Ranking nanobody variants against a fungal EH domain

The target is the EH domain of Increased rDNA silencing protein 4 from Lodderomyces elongisporus.

Target sequence: VPSQANNQSRPERVELSQLILGAVVKRIWSRSGLPDETLEQIWNLVDFRRDGTLTKNEFIVGMWLVDQCLYGRKLPKKVESIVWESLGGI

Starting nanobody, numbered sequentially rather than by an antibody scheme: QWQLVESGGGLVQAGGSLRLSCTASGFIFSSVIFGWYRQTAGNEREWVAFILRGGLTFYADSVKGRFTISRDNAKNTVYLQMNSLKPEDTAVYYCAAFESDGNATAHWGQGTPVTVSS

Backbone model:
Amino acid sequence: VPSQANNQSRPERVELSQLILGAVVKRIWSRSGLPDETLEQIWNLVDFRRDGTLTKNEFIVGMWLVDQCLYGRKLPKKVESIVWESLGGI
Amino acid sequence: QWQLVESGGGLVQAGGSLRLSCTASGFIFSSVIFGWYRQTAGNEREWVAFILRGGLTFYADSVKGRFTISRDNAKNTVYLQMNSLKPEDTAVYYCAAFESDGNATAHWGQGTPVTVSS
Repeated sequence: VPSQANNQSRPERVELSQLILGAVVKRIWSRSGLPDETLEQIWNLVDFRRDGTLTKNEFIVGMWLVDQCLYGRKLPKKVESIVWESLGGI
Repeated sequence: QWQLVESGGGLVQAGGSLRLSCTASGFIFSSVIFGWYRQTAGNEREWVAFILRGGLTFYADSVKGRFTISRDNAKNTVYLQMNSLKPEDTAVYYCAAFESDGNATAHWGQGTPVTVSS
């Protein structure tokens, strides 16, 4: 069973303590009162790992998107790199 | 120019309490989402708590029930009340502000060290 693809540049290792289960995220974001369809769209915008979890930075960007929706903004088609970069290499 | 200034850190015995403050200037406080992060030597910063513009709060599991984030828009200040402190809470605590107008531009404070002795 392959251990990993050979690669030149890998993302930094993400500790399990920095991953948040999707069920937990859904429960948390539901407190916003936004429609489930909107929450699903937010999830899809930040879910790069596609493994049912979010990193803490993905969760924070998702929280930012929740706030944008609560103030009447439309969701973007993708989250711009400047948003990810503004987290300052956290 | 945007500034975030943390204060309230220090040395405390396990089981004790501290309240951290983060005073913001140079931007419209009510248009900002705030978070607290912490960092120990040799590790990446760890998310602790988050507060939205409307006051909705969120916490990491490791601090839930012990820490409370709040904001006082009249004083341009965000607080982190830390109760039942454990040695594992020892870290430099950072305040972060995230703009909500258009792009989520993040701004960081300098950090305030917290040491919890056993």

All structures and changes in binding described here are computed predictions, unconfirmed by measurement.

Problem: With the starting nanobody as the template, what does p.Phe50Tyr in CDR2 do?

Solution: It ranks lower. Binder Phe50 rests against the target's Ile60 and Met63, and with tyrosine the complex cannot be modelled reliably. The added hydroxyl probably suits these nonpolar neighbours poorly.

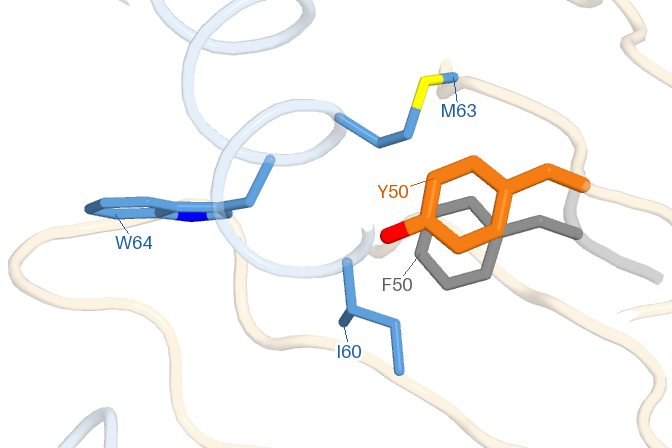
The p.Phe50Tyr edit, with the old side chain gray, the new one orange, and target Ile60, Met63 and Trp64 blue. The close-ups each come from a single predicted structure, whose polar contacts are dashed; some don't hold up in repeat predictions, and the text doesn't count them.

Problem: How does p.Ile33Tyr in CDR1 fare?

Solution: The edit is predicted to be deleterious. The isoleucine lies against target Trp64 and Asp67. The variant has no dependable placement, leaving open whether the ring or its hydroxyl is responsible.

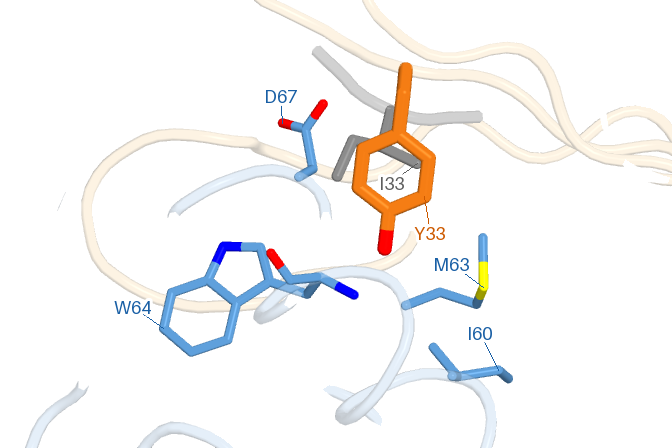
The p.Ile33Tyr edit beside target Ile60, Met63, Trp64 and Asp67.

Problem: What comes of p.Phe50Gln/p.Leu56Tyr/p.Ala104Ile, spanning CDR2 and CDR3?

Solution: This combination ranks lower. In the template, Phe50 meets target Ile60 and Met63, Leu56 meets target Arg31, and Ala104 sits against target Trp64 and Val83 with a backbone hydrogen bond to Ser86. The variant's binding mode is uncertain, and no single edit can be blamed.

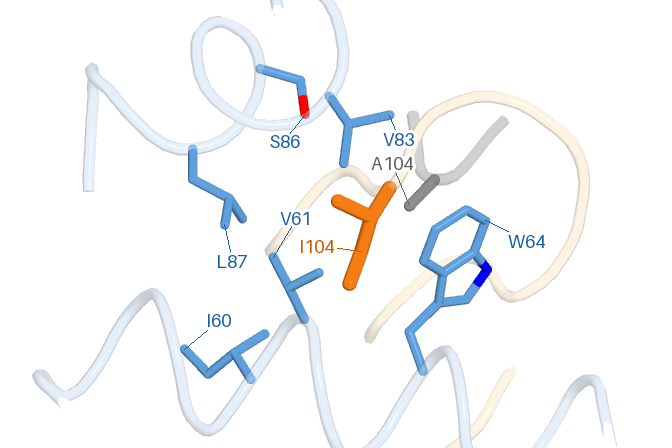
The p.Ala104Ile edit among target Val61, Trp64, Val83 and Ser86.

Problem: Where does p.Ala106Val in CDR3 rank?

Solution: Lower than the template. Binder Ala106 touches target Ser86, and the valine version yields no trustworthy complex. There may be too little room for a branched side chain against this helix.

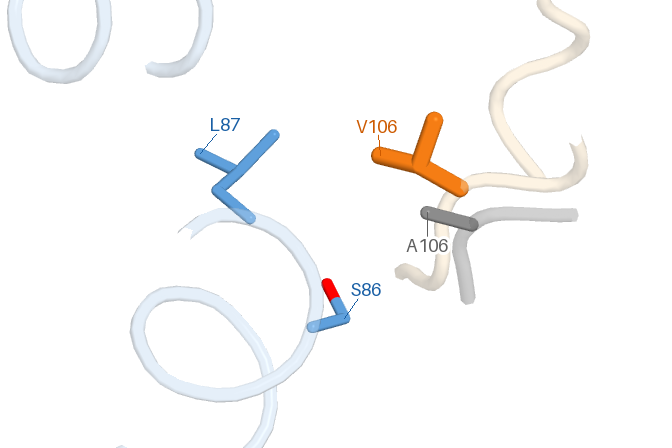
The p.Ala106Val edit next to target Ser86 and Leu87.

Problem: What does the CDR2 edit p.Leu56Tyr do alone?

Solution: It is predicted to be deleterious. Leucine leans on target Arg31, and a larger, stiffer ring may fit less easily, although the model is too uncertain to show this.

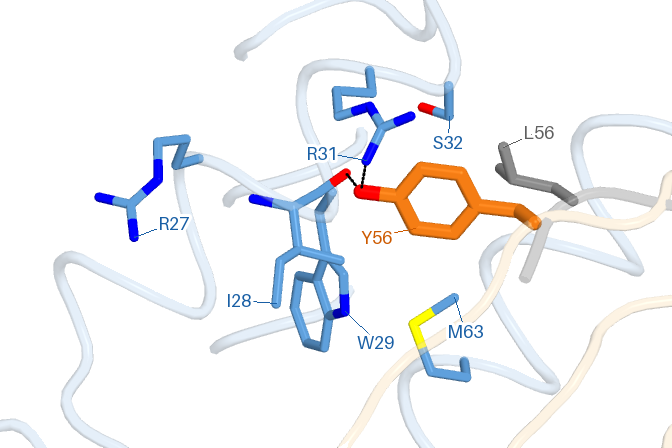
The p.Leu56Tyr edit near target Ile28, Arg31 and Ser32.

Problem: How does the design respond to p.Asp101Leu/p.Asn103Ile/p.Thr105Val, all in CDR3?

Solution: The set is predicted to be neutral and is not kept. Binder position 101 loses its salt bridge to target Arg73, with leucine only grazing that residue and Gln68. Meanwhile, Ile103 adds target Val83 to the existing Ile82 contact, and Val105 settles against target Ser86, which threonine only brushed. The extra packing may offset the lost charge pair, or neither may matter much.

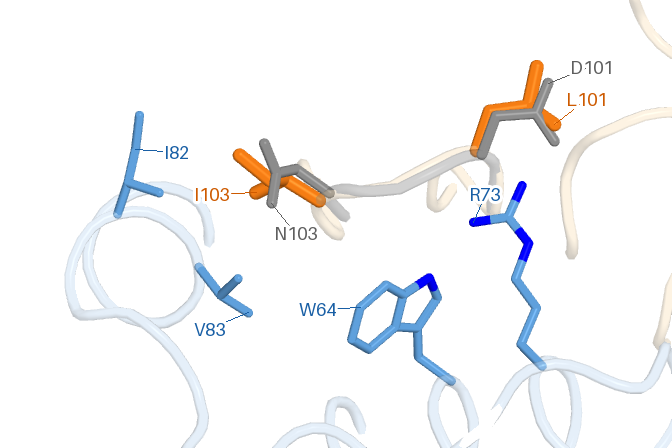
The p.Asp101Leu/p.Asn103Ile edits with target Trp64, Arg73, Ile82 and Val83.

Problem: What is the effect of p.Phe58Pro in CDR2?

Solution: The variant ranks lower. Binder Phe58 covers target Ile28 and Met63, whereas the proline version cannot be placed with confidence. Proline removes the aromatic surface and constrains the backbone, and either could be costly.

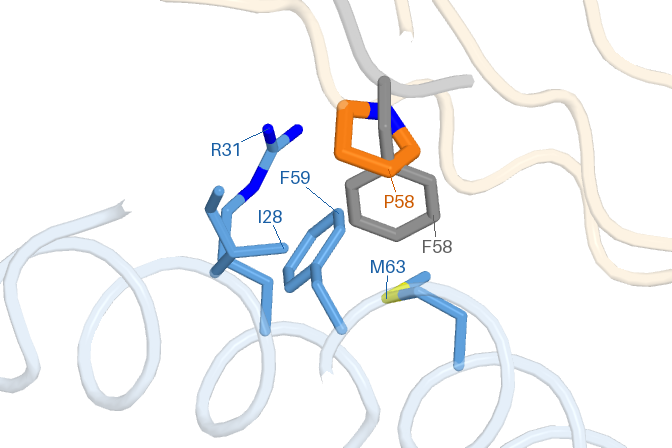
The p.Phe58Pro edit with target Ile28, Arg31, Phe59 and Met63.

Problem: How does p.Asp101Ser in CDR3 compare with the template?

Solution: It ranks about level, so the template stays. Serine gives up the salt bridge to target Arg73 and finds no lasting partner, while the binder's framework Glu44 gains packing and a hydrogen bond with target Gln18. The bridge appears dispensable in this setting.

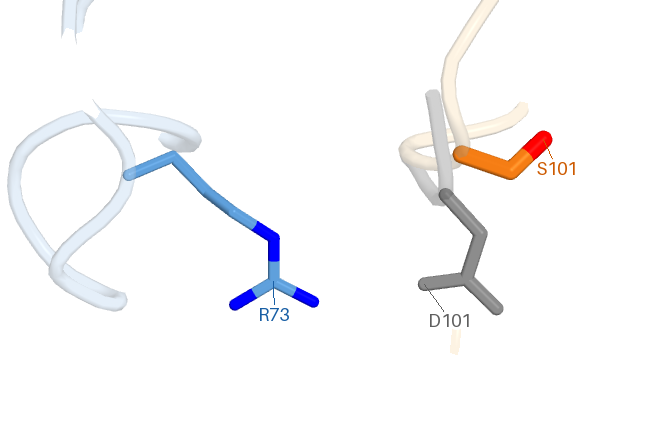
The p.Asp101Ser edit and target Arg73.

Problem: What happens with p.Ser100Lys, also in CDR3?

Solution: The prediction is deleterious. Binder Ser100 makes a backbone hydrogen bond to target Gln68, and no reliable arrangement emerges with lysine. A long, positive side chain might crowd the loop or be repelled by nearby target Arg73.

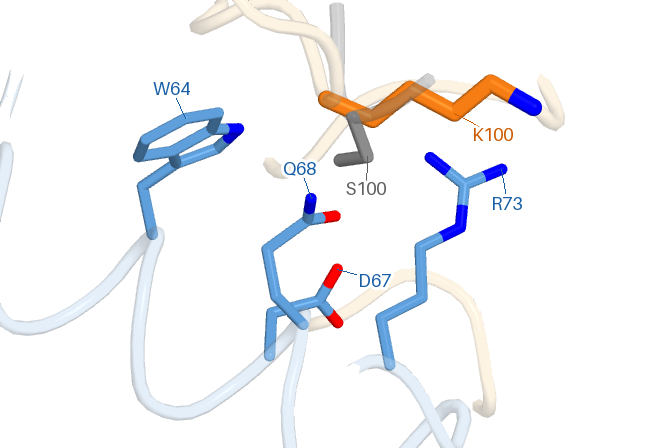
The p.Ser100Lys edit near target Trp64, Asp67, Gln68 and Arg73.

Problem: How does p.Ile33Phe in CDR1 fare?

Solution: It ranks far higher and becomes the template. Phenylalanine keeps isoleucine's contacts with target Trp64 and Asp67 and also reaches Met63. Elsewhere, binder Glu44, Leu56 and Phe58 pick up target Gln18, Ser32 and Arg31 respectively, while binder Phe50 leaves target Ile60. An aromatic ring seems to fill this largely nonpolar spot well, which suggests that tyrosine's difficulty was its hydroxyl.

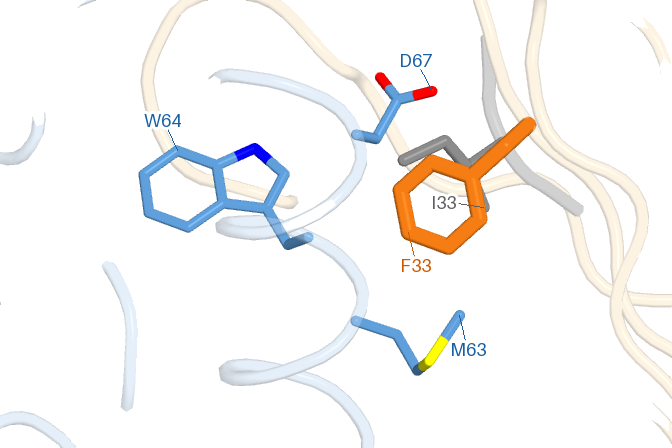
The p.Ile33Phe edit beside target Met63, Trp64 and Asp67.

Problem: On the template carrying Phe33, what does p.Gly54Ile in CDR2 do?

Solution: It ranks lower. Glycine has no stable partner, and isoleucine reaches target Leu70. However, binder Asn103 in CDR3 loses its contact with target Ile82 and its backbone hydrogen bond to Ser86, so a local gain may be outweighed by losses in another loop.

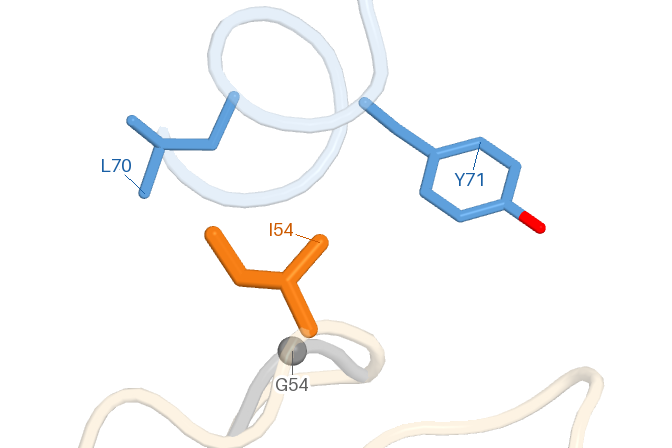
The p.Gly54Ile edit with target Leu70 and Tyr71.

Problem: Where does p.Phe50Trp in CDR2 rank?

Solution: Far lower. Binder Phe50 now nestles against target Phe59 and Met63, and the tryptophan complex is not reliably predicted. With tyrosine also disfavored, this site seems to tolerate little extra bulk or polarity.

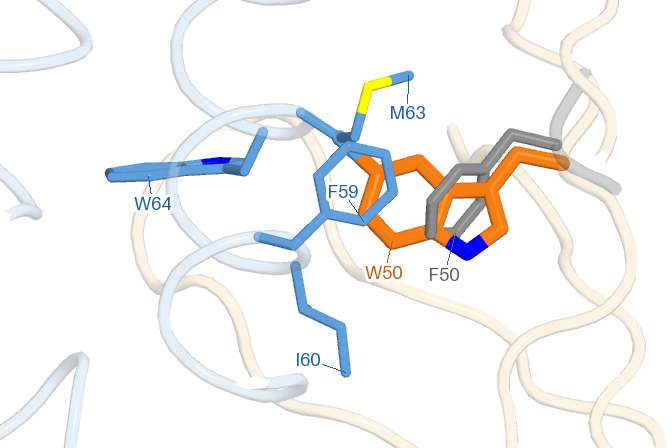
The p.Phe50Trp edit among target Phe59, Ile60, Met63 and Trp64.

Problem: What follows from p.Leu56Glu/p.Phe58Asp/p.Asp101Tyr, across CDR2 and CDR3?

Solution: Together they are predicted to be strongly deleterious. In the template, Leu56 touches target Ser32, Phe58 lies across target Ile28, Arg31 and Met63, and Asp101 pairs with target Arg73. The variant's placement is unresolved. Putting a charge where the Phe58 ring sat is a plausible cause, but this trial does not isolate it.

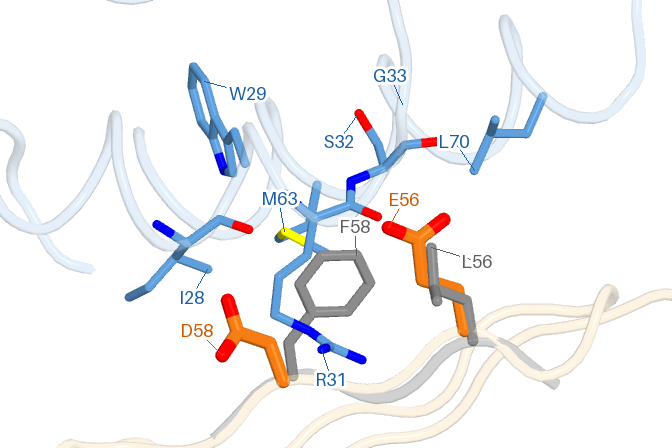
The p.Leu56Glu/p.Phe58Asp edits, overlaid on the template's pose, with target Ile28, Arg31, Ser32 and Met63.

Problem: What about p.Leu56Tyr/p.Thr57Arg/p.Asp101Ala, in the same loops?

Solution: This variant ranks far lower. Binder residue 56 moves from target Ser32 to Leu70. Neither Arg57 nor Ala101 holds a contact, so the backbone hydrogen bond to target Arg31 and the salt bridge to Arg73 both disappear. The binder's framework Lys64 now presses against target Arg31, bringing positive charges together.

In CDR3, Asn103 replaces Ser100 in making a backbone hydrogen bond to target Trp64, but loses target Ile82 and Ser86. Such scattered changes suggest that the whole nanobody shifts.

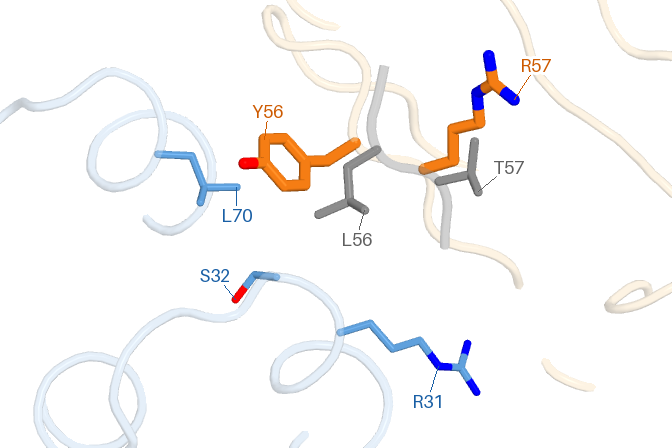
The p.Leu56Tyr/p.Thr57Arg edits with target Arg31, Ser32 and Leu70.

Problem: What is the effect of p.Thr105Arg in CDR3?

Solution: It is predicted to be neutral and is not carried forward. Arginine keeps threonine's contact with target Ser86 and adds a backbone hydrogen bond to it. Binder Asn103 trades target Ile82 and Val83 for Ser86 and a backbone hydrogen bond to Trp64, while binder Ser100 loses a hydrogen bond to target Asp67. Gains and losses appear to cancel.

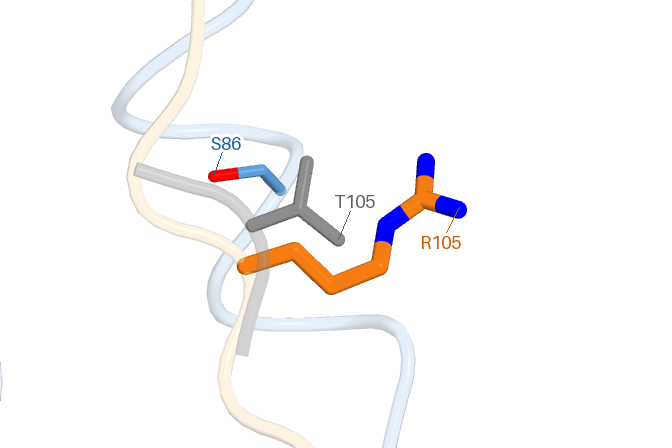
The p.Thr105Arg edit and target Ser86.

Problem: How does p.Phe50Ala/p.Leu56Phe/p.Phe58Tyr, all in CDR2, compare?

Solution: It ranks much lower. The original side chains together cover target Ile28, Arg31, Ser32, Phe59 and Met63, and their replacements give no convincing complex. Alanine at binder position 50 could leave a cavity, though the other edits may contribute.

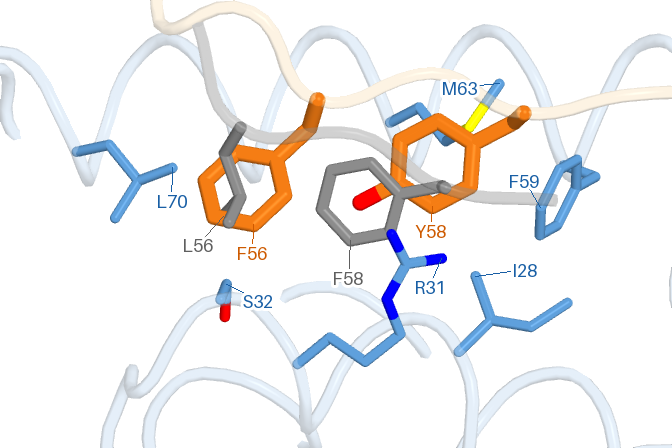
The p.Leu56Phe/p.Phe58Tyr edits near target Ile28, Arg31, Ser32 and Met63.

Problem: What comes of p.Ser31Asn/p.Gly54Ile/p.Ala104Leu, one edit in each CDR?

Solution: The set is predicted to be strongly beneficial, and all three edits enter the template. Binder residue 31 makes no persistent contact before or after. Ile54 reaches target Leu70 and Tyr71, where glycine had no partner. Leu104 keeps alanine's contact with target Trp64 and backbone hydrogen bond to Ser86, and extends to Val61 and Val83. Backbone hydrogen bonds are lost from binder Glu99 and Ser100 to target Trp64, and from Ser100 to target Gln68.

Because p.Gly54Ile alone ranks lower, fuller nonpolar packing by Leu104 is an appealing explanation. Its effect cannot, however, be separated from that of its companions.

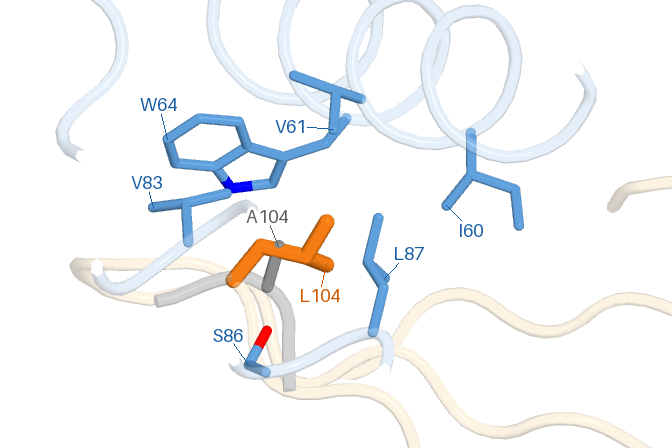
The p.Ala104Leu edit among target Val61, Trp64, Val83 and Ser86.

The best design overall carries p.Ser31Asn/p.Ile33Phe/p.Gly54Ile/p.Ala104Leu. It ranks far higher than the start, and its interface is predicted with confidence.

Final sequence: QWQLVESGGGLVQAGGSLRLSCTASGFIFSNVFFGWYRQTAGNEREWVAFILRIGLTFYADSVKGRFTISRDNAKNTVYLQMNSLKPEDTAVYYCAAFESDGNLTAHWGQGTPVTVSS

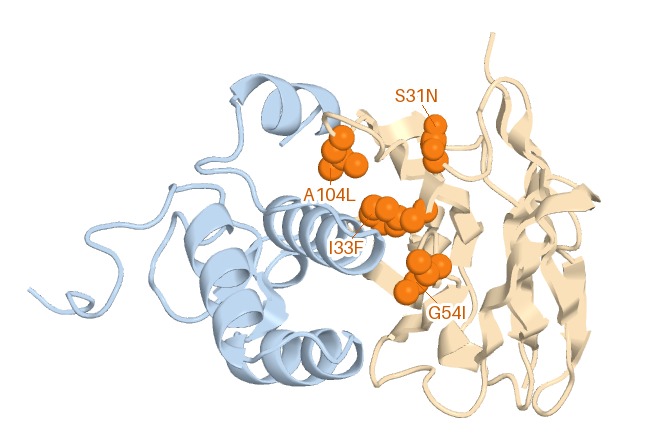
The whole final complex, with the target pale blue, the binder pale orange, and side chains that differ from the start as orange spheres.

The predictions favor a binder that lays well-fitted nonpolar side chains along the target's helical surface from Phe59 to Tyr71. Phenylalanines at binder positions 33, 50 and 58 gather around target Met63, assisted by binder Leu52, while binder Tyr37, Trp47 and Phe98 cover target Ile28, Phe59 and Ile60. Phe33 is the one individually demonstrated gain in rank. Leucine at 104 and isoleucine at 54 extend the nonpolar contact, but are favored only as a set with Asn31.

Polar contacts surround this core. In the final model, binder Arg53 and Asp61 form salt bridges with target Asp67 and Arg27, and binder Thr57 and Leu104 make backbone hydrogen bonds to target Arg31 and Ser86. Binder positions 101, 103 and 105 look more forgiving, and even the salt bridge to target Arg73 can go without a clear predicted cost.

The predictions disfavor tyrosine at binder positions 33, 50 and 56, tryptophan at 50, proline at 58, lysine at 100 and valine at 106. Every variant that replaces Phe50, Leu56 or Phe58 ranks lower, alone or in combination, so the favored course is to keep those residues and judge any added bulk by its effect on the whole interface.